# Design review: a minibinder for a PIG-L family deacetylase

A tryptophan carried on a loop is the landmark of this site on a PIG-L family deacetylase, which also takes in charged residues and hydrophobic stretches of helix.

Target sequence: MGSLGSLLAVWAHPDDEAYLSAGLLASAVRDGRRVAVVTATRGEAGSWDEARWPAEAMGTLREREMKASLAVLGVTEHHWLDYLDGACADVDDDEGSVKVAAIVERFRPDTVLTFGPDGQTGHPDHLAVHRWTTAAFEEAAHVGASLHYSVVPAGWREEQIPWLREISVFDANSPLVVPEDGLSINLRLSPELLDLKVKALEEHASQFGPFVASAPKLAEMLIDWNQDETYVLAAVKR

Starting binder, 73 residues: FEALVEEIESDDFTKEDVFDLLEILDKYYDKIKDNPDEGPPFKFDDFDEPMNFDDFEQIVFVLFKKMFFLKNQ

Modelled complex:
């Protein structure tokens, strides 16, 4: 498997990049490869304690948390798309895709990461970012660049939730079952990379802190499930 | 377990409901993780149906998905 080269990761909300790509980002930085992260919104709707953190203050807080989190990973290039949290689906897809395409053209990534067609969780903002990034890659990526979609590994999903799929818990946008030999990226994080990923998540304290306080054992389970960063190849620019 | 999944997935399941269920499931984690899939399911006071570890993991996965969906709405 060849080098991934320069890496552009395109996500919707602060902390998406840590959950889905922290190991890949940190590894790329340590290899001396160029890395940039794009985040569509500042996550303004993400308050768990609105008395302390009303929505208007949440965006400012999460911007600071993003800077601190990316610093843990050694990522210095970051771009906001400046859309409102919860409103990406209301943006004309052509407008969103043009913004991403401008960044793709300037950065010239060898590898682009984003959500697959299921948006991981079905969140409308994730689905919008998926559509925008896919269109932007087709329009602006250089010949030989590759686009990869985040997925949940098939072995975990197929064994654990097949009956949930049958009762439509995962709607038409549910992730496809992908066997391990169908993955284009299958990074098992070393203890060192996992430590960086956990520290990057901890810098998103407004999001990670309340979760850990409420469910410390389940937080460990979530961290264990995030030891792998897994993607499928969506396209190679011809 | 279908009924619990349907409740979690409903539009009526709030951020507060997510935290409430996280705390309940967290309480049982140590007990359930020591009971391999091949053993008998555990009966917990908070649930009508007994669970094995596979059942528990499935519910936790659905709850995490809901948590992440609601986090930014």
């Amino acid at each position: 498997m060849g080098s991934l080269g320069s890496l552009l990761a395109v996500w919707a909300h602060p902390d998406d990049e840590a959950y889905l790509s922290a190991g890949l980002l940190a590894s790329a930085v340590r290899d001396g490869r160029r890395v940039a992260v794009v985040t569509a919104t500042r996550g303004e709707a993400g308050s768990w304690d609105e008395a302390r953190w009303p929505a208007e203050a949440m965006g400012t807080l999460r911007e600071r948390e993003m800077k601190a989190s990316l610093a843990v990973l050694g990522v210095t290039e970051h771009h906001w798309l400046d859309y409102l949290d919860g409103a990406c689906a209301d943006v004309d897809d052509d407008e969103g895709s043009v913004k991403v395409a401008a960044i793709v053209e300037r950065f010239r990534p060898d590898t682009v990461l984003t959500f697959g067609p299921d948006g991981q969780t079905g969140h409308p903002d994730h689905l919008a970012v998926h559509r925008w990034t896919t269109a932007a890659f087709e329009e602006a990526a250089h010949v030989g660049a590759s686009l990869h979609y985040s997925v949940v590994p098939a072995g975990w999903r197929e064994e654990q939730i097949p009956w949930l799929r049958e009762i439509s818990v995962f709607d038409a946008n549910s992730p496809l079952v992908v066997p391990e030999d169908g993955l284009s990226i299958n990074l098992r994080l070393s203890p060192e990379l996992l430590d960086l990923k956990v520290k990057a998540l901890e810098e998103h304290a407004s999001q990670f802190g309340p979760f850990v306080a409420s469910a410390p054992k389940l937080a460990e389970m979530l961290i264990d499930w995030n030891q792998d960063e897994t993607y499928v190849l969506a396209a190679v620019k011809r | 377990f279908e009924a619990l999944v349907e409740e979690i997935e409903s539009d009526d399941f709030t951020k507060e409901d997510v935290f409430d269920l996280l705390e309940i499931l967290d309480k049982y984690y140590d007990k359930i993780k020591d009971n391999p899939d091949e053993g008998p399911p555990f009966k917990f006071d908070d649930f009508d149906e007994p669970m094995n570890f596979d059942d528990f993991e499935q519910i936790v996965f659905v709850l995490f998905k809901k948590m992440f969906f609601l986090k930014n709405q």

The binder met the site, including that tryptophan, target Trp48, mainly through its second and third helices. All structures and effects on binding described here are a prediction model's estimates, and none was measured. Mutated positions always belong to the binder.

## 1. F53Y, F56Y and F69E

This variant combined F53Y, F56Y and F69E in helix 3. Phe53 had grazed target Met221, Phe56 had rested against Leu218 and Met221, and Phe69 had covered the target's Gly122–Pro124 loop.

What the mutations did to predicted binding was leave it about as it was, so the starting design remained the running best. Tyr53 still grazed Met221, Tyr56 only brushed Leu218, and Glu69 shifted to target Thr121. None of these phenylalanines appeared indispensable.

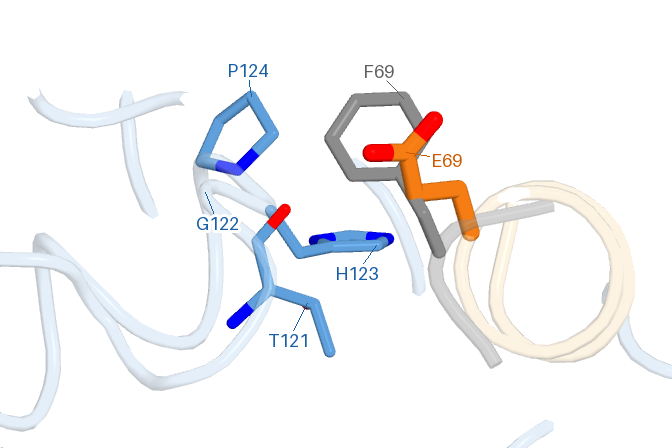
F69E beside target Thr121 to Pro124, with the old side chain gray, the new one orange and target residues blue. In every panel, a dashed line is a polar contact in that particular model; the text counts only contacts that most of the models share.

## 2. D54E and F56Y

D54E lengthened an aspartate that had skimmed target Gln160, while F56Y added a hydroxyl to the ring against Leu218 and Met221.

For this variant, the modelled strength of binding persisted, and neither mutation was kept. Glu54 had no stable partner, Tyr56 retained only Leu218, and binder Glu57 left Met221. Those contacts with the methionine seemed expendable.

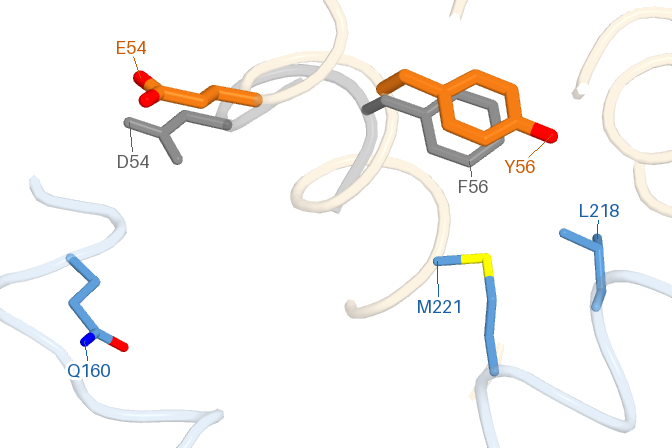
F56Y and D54E with target Gln160, Leu218 and Met221.

## 3. Y29D, E57N and K71R

Before Y29D, E57N and K71R, Tyr29 had leaned on target Lys217, Glu57 had met Met221 and Trp225, and Lys71 had paired with Asp15 beside Trp48 and Arg62.

Against the target, this variant was predicted to perform far worse than the running best. Arg71 added a salt bridge to target Asp16 but stayed near the like-charged Arg62, while Asp29 and Asn57 scarcely reached their partners. Lost packing may have outweighed the new charge pair.

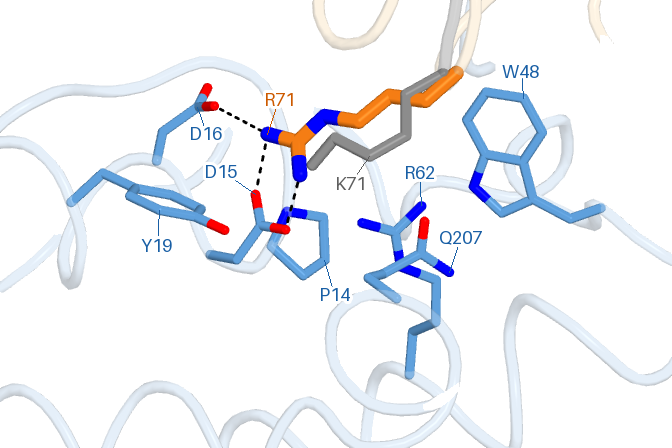
K71R among target Asp15, Asp16, Trp48 and Arg62.

## 4. K27S and F61Y

K27S replaced a helix 2 lysine with no lasting target contact. F61Y changed a helix 3 ring set among target Trp156, Ile161 and Trp225.

The computed binding outlook was likely positive, and this became the running best. Ser27 stayed off the interface, whereas Tyr61 kept Ile161 and Trp225 and exchanged Trp156 for target Arg157 and Phe170. A ring with a polar tip plausibly suited this mix of hydrophobic and charged neighbours, although neither mutation was tested alone.

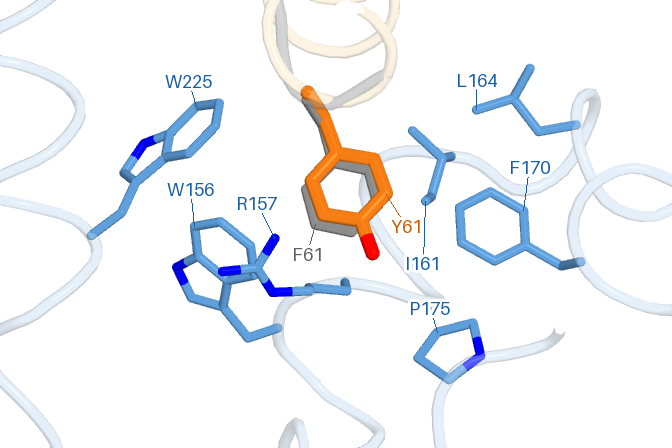
F61Y among target Trp156, Arg157, Ile161, Phe170 and Trp225.

## 5. E57L and K65Q

With K27S and F61Y carried forward, E57L and K65Q removed two charges from helix 3. Glu57 had lain against target Trp225, and Lys65 against Thr121.

What the pair did to modelled binding was weaken it. Leu57 moved to target Met221, and Gln65 to Val169 and Phe170. These hydrophobic partners apparently did not compensate for the original charges or contacts.

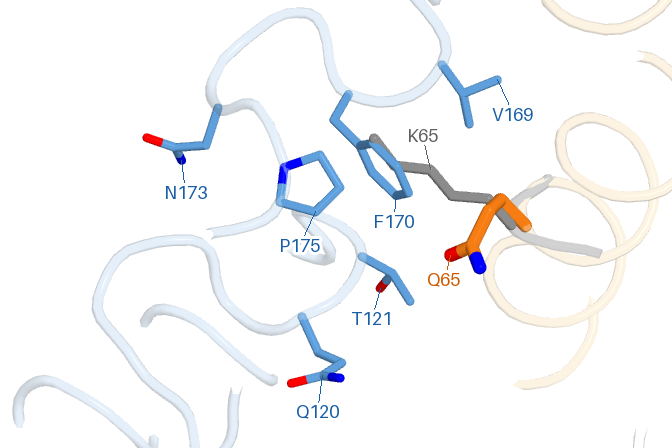
K65Q with target Thr121, Val169 and Phe170.

## 6. E2V, K65Y and F69H

E2V altered a helix 1 contact with target Ile167, K65Y the contact with Thr121, and F69H the ring over Gly122–Pro124.

For this variant, the expected strength of binding shrank. Tyr65 hydrogen-bonded to the Thr121 backbone and reached target Val169 and Phe170, but Val2 disengaged and His69 only brushed the loop. Since variant 1 had tolerated losing Phe69, poorer loop coverage was probably not the whole explanation.

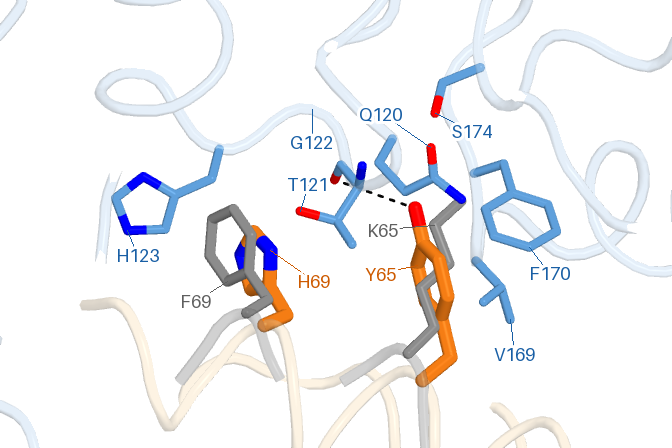
K65Y and F69H near target Thr121, His123, Val169 and Phe170.

## 7. E9R and D30I

E9R reversed a helix 1 charge beside target Val169, and D30I replaced the helix 2 aspartate paired with target Lys217.

In the model, this variant performed worse than the running best. Arg9 formed a salt bridge with target Asp171 and a hydrogen bond to the Ser168 backbone. Ile30 still touched Lys217 but could not balance its charge. That may have been the cost, although binder Asp26 gained its own bridge to the lysine.

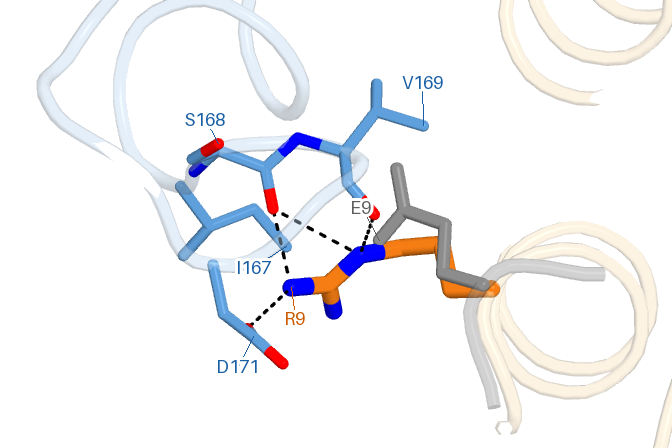
E9R with target Ile167, Ser168, Val169 and Asp171.

## 8. D30Q, M67V and F68W

D30Q neutralized the same partner of target Lys217. M67V shortened a side chain spanning target Trp48 and Phe211, and F68W enlarged the ring against Tyr19 and Leu222.

The predicted binding outlook was strongly negative. Gln30 let go of the target and Val67 kept only Trp48. Trp68 hydrogen-bonded to target Asp16 but left Leu222, and binder Phe64 lost Phe211. Disturbed hydrophobic packing likely compounded the missing salt bridge.

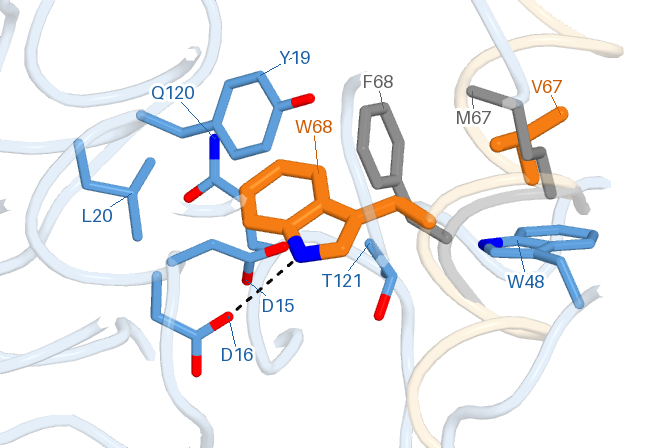
F68W and M67V among target Asp16, Tyr19, Leu20 and Trp48.

## 9. L22Y, E57D and Q58N

L22Y enlarged a residue against target Phe211 and Ala215. E57D and Q58N shortened Glu57, beside target Trp225, and Gln58, which had touched Ile161 and hydrogen-bonded to Trp163 and the Gln160 backbone.

What these mutations did to computed binding was weaken it greatly. Tyr22 kept the leucine's partners and Asp57 hydrogen-bonded to Trp225, while Asn58 traded all its old contacts for a bond to target Arg157. Shorter reach at 58 or extra bulk at 22 could have been responsible.

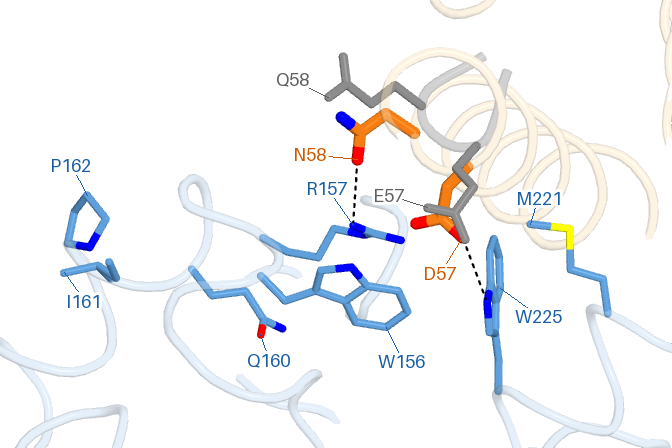
Q58N and E57D with target Arg157, Gln160, Met221 and Trp225.

## 10. E9R, D55E and F56L

E9R returned alongside D55E and F56L. Glu9 had touched target Val169, Asp55 had grazed Trp163, and Phe56 had spanned Leu218 and Met221.

For this variant, the predicted strength of binding fell. Arg9 met target Ile167 without forming a salt bridge, and neither Glu55 nor Leu56 held a contact. Leucine may have filled position 56 less well than an aromatic ring, but E9R had now appeared in two setbacks.

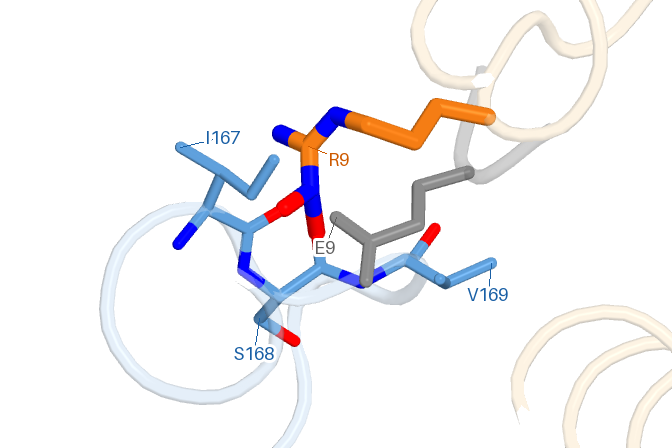
E9R beside target Ile167, Ser168 and Val169.

## 11. D26S, Y29H and F69L

D26S replaced an aspartate hydrogen-bonded to the backbone of target Lys217 and Leu218. Y29H changed the ring against Lys217 and Met221, and F69L the one over Gly122–Pro124.

Against the target, this variant was modelled as performing much worse than the running best. Ser26 lost the hydrogen bonds, His29 kept its partners, and Leu69 retained only target His123. A carboxylate suits the free backbone NH groups at the start of a helix, so losing that cap was a plausible cause.

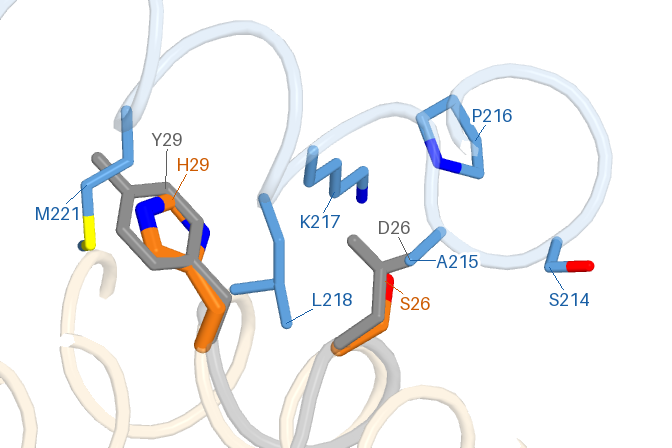
D26S and Y29H with target Ala215, Lys217, Leu218 and Met221.

## 12. Y61L and F68Y

Y61L removed the ring among target Arg157, Ile161, Phe170 and Trp225. F68Y added a hydroxyl to the ring against target Tyr19 and Leu222.

The modelled binding outlook was likely negative. Leu61 reached only Trp225, while Tyr68, like Trp68 earlier, bonded to target Asp16 and left Leu222. A polar bond again seemed poor compensation for lost packing.

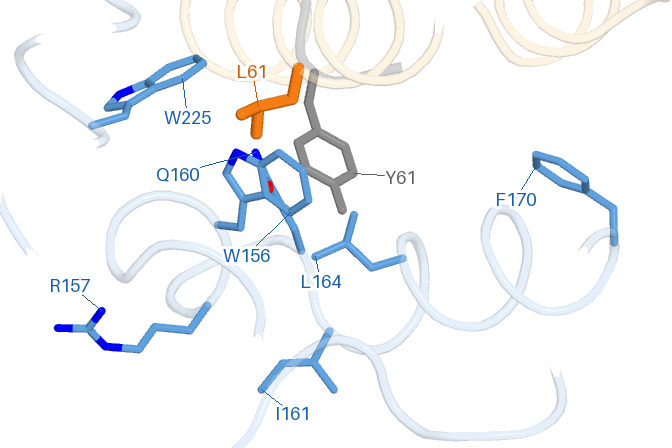
Y61L among target Arg157, Ile161, Phe170 and Trp225.

## 13. E23R and I59K

E23R and I59K made the binder more positive. Glu23 had rested against target Ser214, and Ile59 had no regular target partner.

What the pair did to expected binding was weaken it. Arg23 gained a hydrogen bond to Ser214 and Lys59 stayed unengaged, while binder Glu9 and Gln58 lost contacts. The mutated residues' own contacts did not explain the decline.

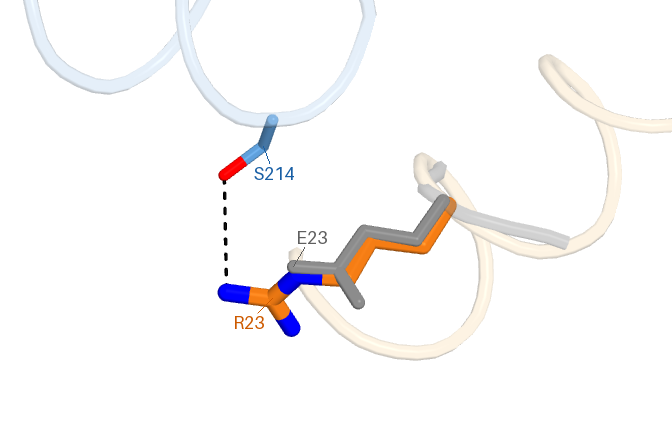
E23R next to target Ser214.

## 14. L22Y and Q73M

L22Y revisited the leucine against target Phe211 and Ala215, and Q73M changed the terminal residue, which had skimmed Ala45 and His123.

For this variant, the computed strength of binding shrank. Tyr22 added target Leu218 and Met73 settled against His123, but binder Asn72 lost its hydrogen bond to target Arg62. Both L22Y variants lost that distant bond, hinting that the larger ring shifted the binder.

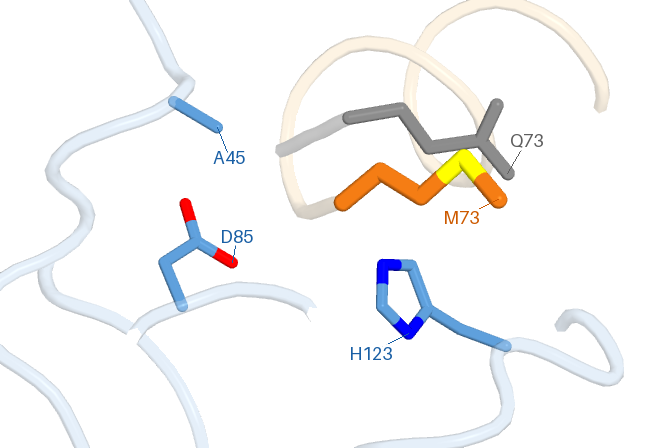
Q73M with target Ala45, Asp85 and His123.

## 15. Q58V and I59K

Q58V replaced the glutamine lying along target Gln160, Ile161 and Trp163, and I59K again charged its unengaged neighbour.

This variant was predicted to perform worse than the running best. Val58 made only glancing contact with target Trp163 and Ile167, Lys59 found no partner, and binder Val62 lost target Leu164. Valine may have been too short, or Lys59 may have unsettled the binder's own fold.

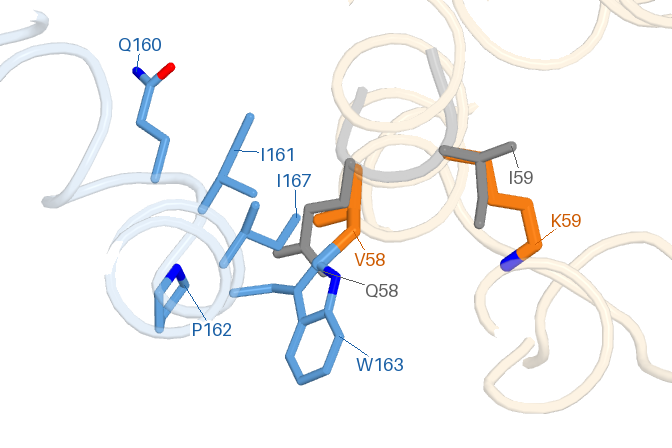
Q58V and I59K near target Gln160, Ile161, Trp163 and Ile167.

## 16. D26L and Q73V

D26L put a hydrocarbon where aspartate had bonded to the backbone of target Lys217 and Leu218. Q73V changed the terminus, loosely associated with target Ala45 and His123.

The predicted binding outlook was sharply negative. The model could not place the binder reliably, so no new contacts could be read. Leucine cannot cap a helix, which fitted the suspicion raised by D26S, though neither mutation was isolated.

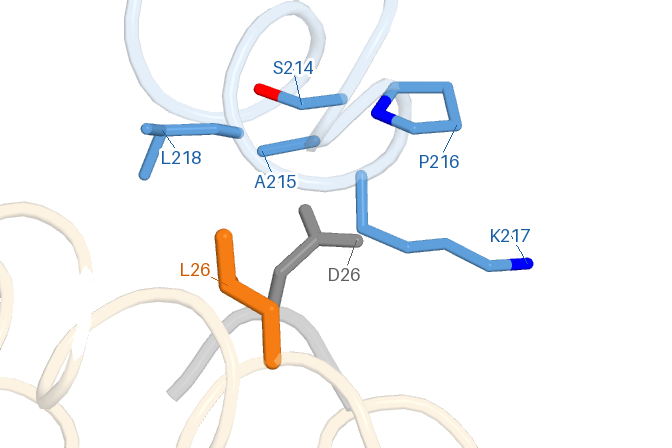
D26L beside target Ser214 to Leu218.

## 17. F19M, D30Q and E57V

F19M replaced a helix 2 ring touching target Trp48, Pro210 and Ser214. D30Q and E57V removed the acids at target Lys217 and Trp225, respectively.

What the trio did to modelled binding was weaken it. Met19 lost Ser214, Gln30 again disengaged, and Val57 stayed against Trp225. The missing salt bridge at 30 was a recurring suspect, though reduced packing at 19 could also have contributed.

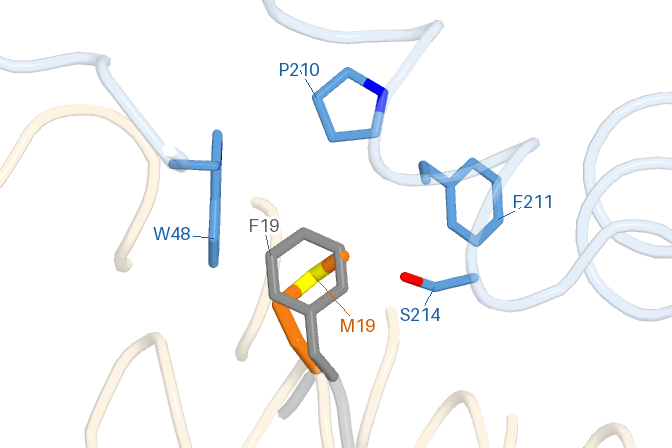
F19M among target Trp48, Pro210, Phe211 and Ser214.

## 18. D54E, K65R and F69Y

D54E, K65R and F69Y were conservative changes along helix 3. Asp54 had grazed target Gln160, Lys65 had met Thr121, and Phe69 had covered Gly122–Pro124.

For this variant, the predicted strength of binding grew, and all three mutations were kept. Tyr69 preserved the loop contacts, binder Asn72 gained packing against target His123, and Glu54 and Arg65 touched the target only lightly. A closer fit at the loop may have helped, but the contacts gave no clear explanation, since binder Gln58 lost its hydrogen bonds and Tyr61 lost target Ile161.

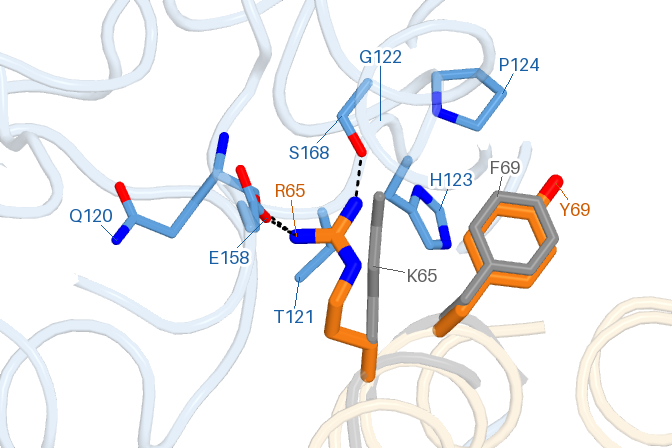
F69Y and K65R with target Gln120 to Pro124, Glu158 and Ser168.

## The resulting design and what the target favors

Variant 18 was the best overall, carrying K27S, D54E, F61Y, K65R and F69Y. It was predicted to bind better than the starting design, with a confidently modelled interface.

Final sequence: FEALVEEIESDDFTKEDVFDLLEILDSYYDKIKDNPDEGPPFKFDDFDEPMNFEDFEQIVYVLFRKMFYLKNQ

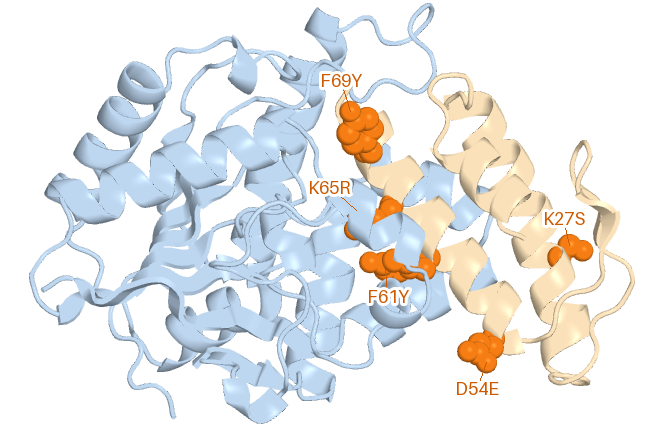
The final complex, with the target pale blue, the binder pale orange and side chains that differ from the start as orange spheres.

Every variant combined mutations, so preferences at single positions remain inferences. On binder helix 2, the predictions favored Asp26 to cap the target helix at Lys217 and Leu218, with Tyr29 and an acidic residue 30 alongside that lysine. Hydrophobic binder residues Phe19, Leu22, Phe64, Met67 and Phe68 covered the target surface that includes Trp48, Phe211 and Leu222.

On helix 3, the predictions favored tyrosine at 61 against target Arg157 and Trp225, long polar side chains at 57 and 58, and Tyr69 over the His123 loop, in combination with Glu54 and Arg65. Binder Lys71 supplied a positive partner for target Asp15.

They disfavored variants that removed the acids at 26, 30 or 57, shortened 58, enlarged 22 or 68, or added positive charge at 9 or 59. New hydrogen bonds and salt bridges generally did not improve predicted binding when existing packing was given up.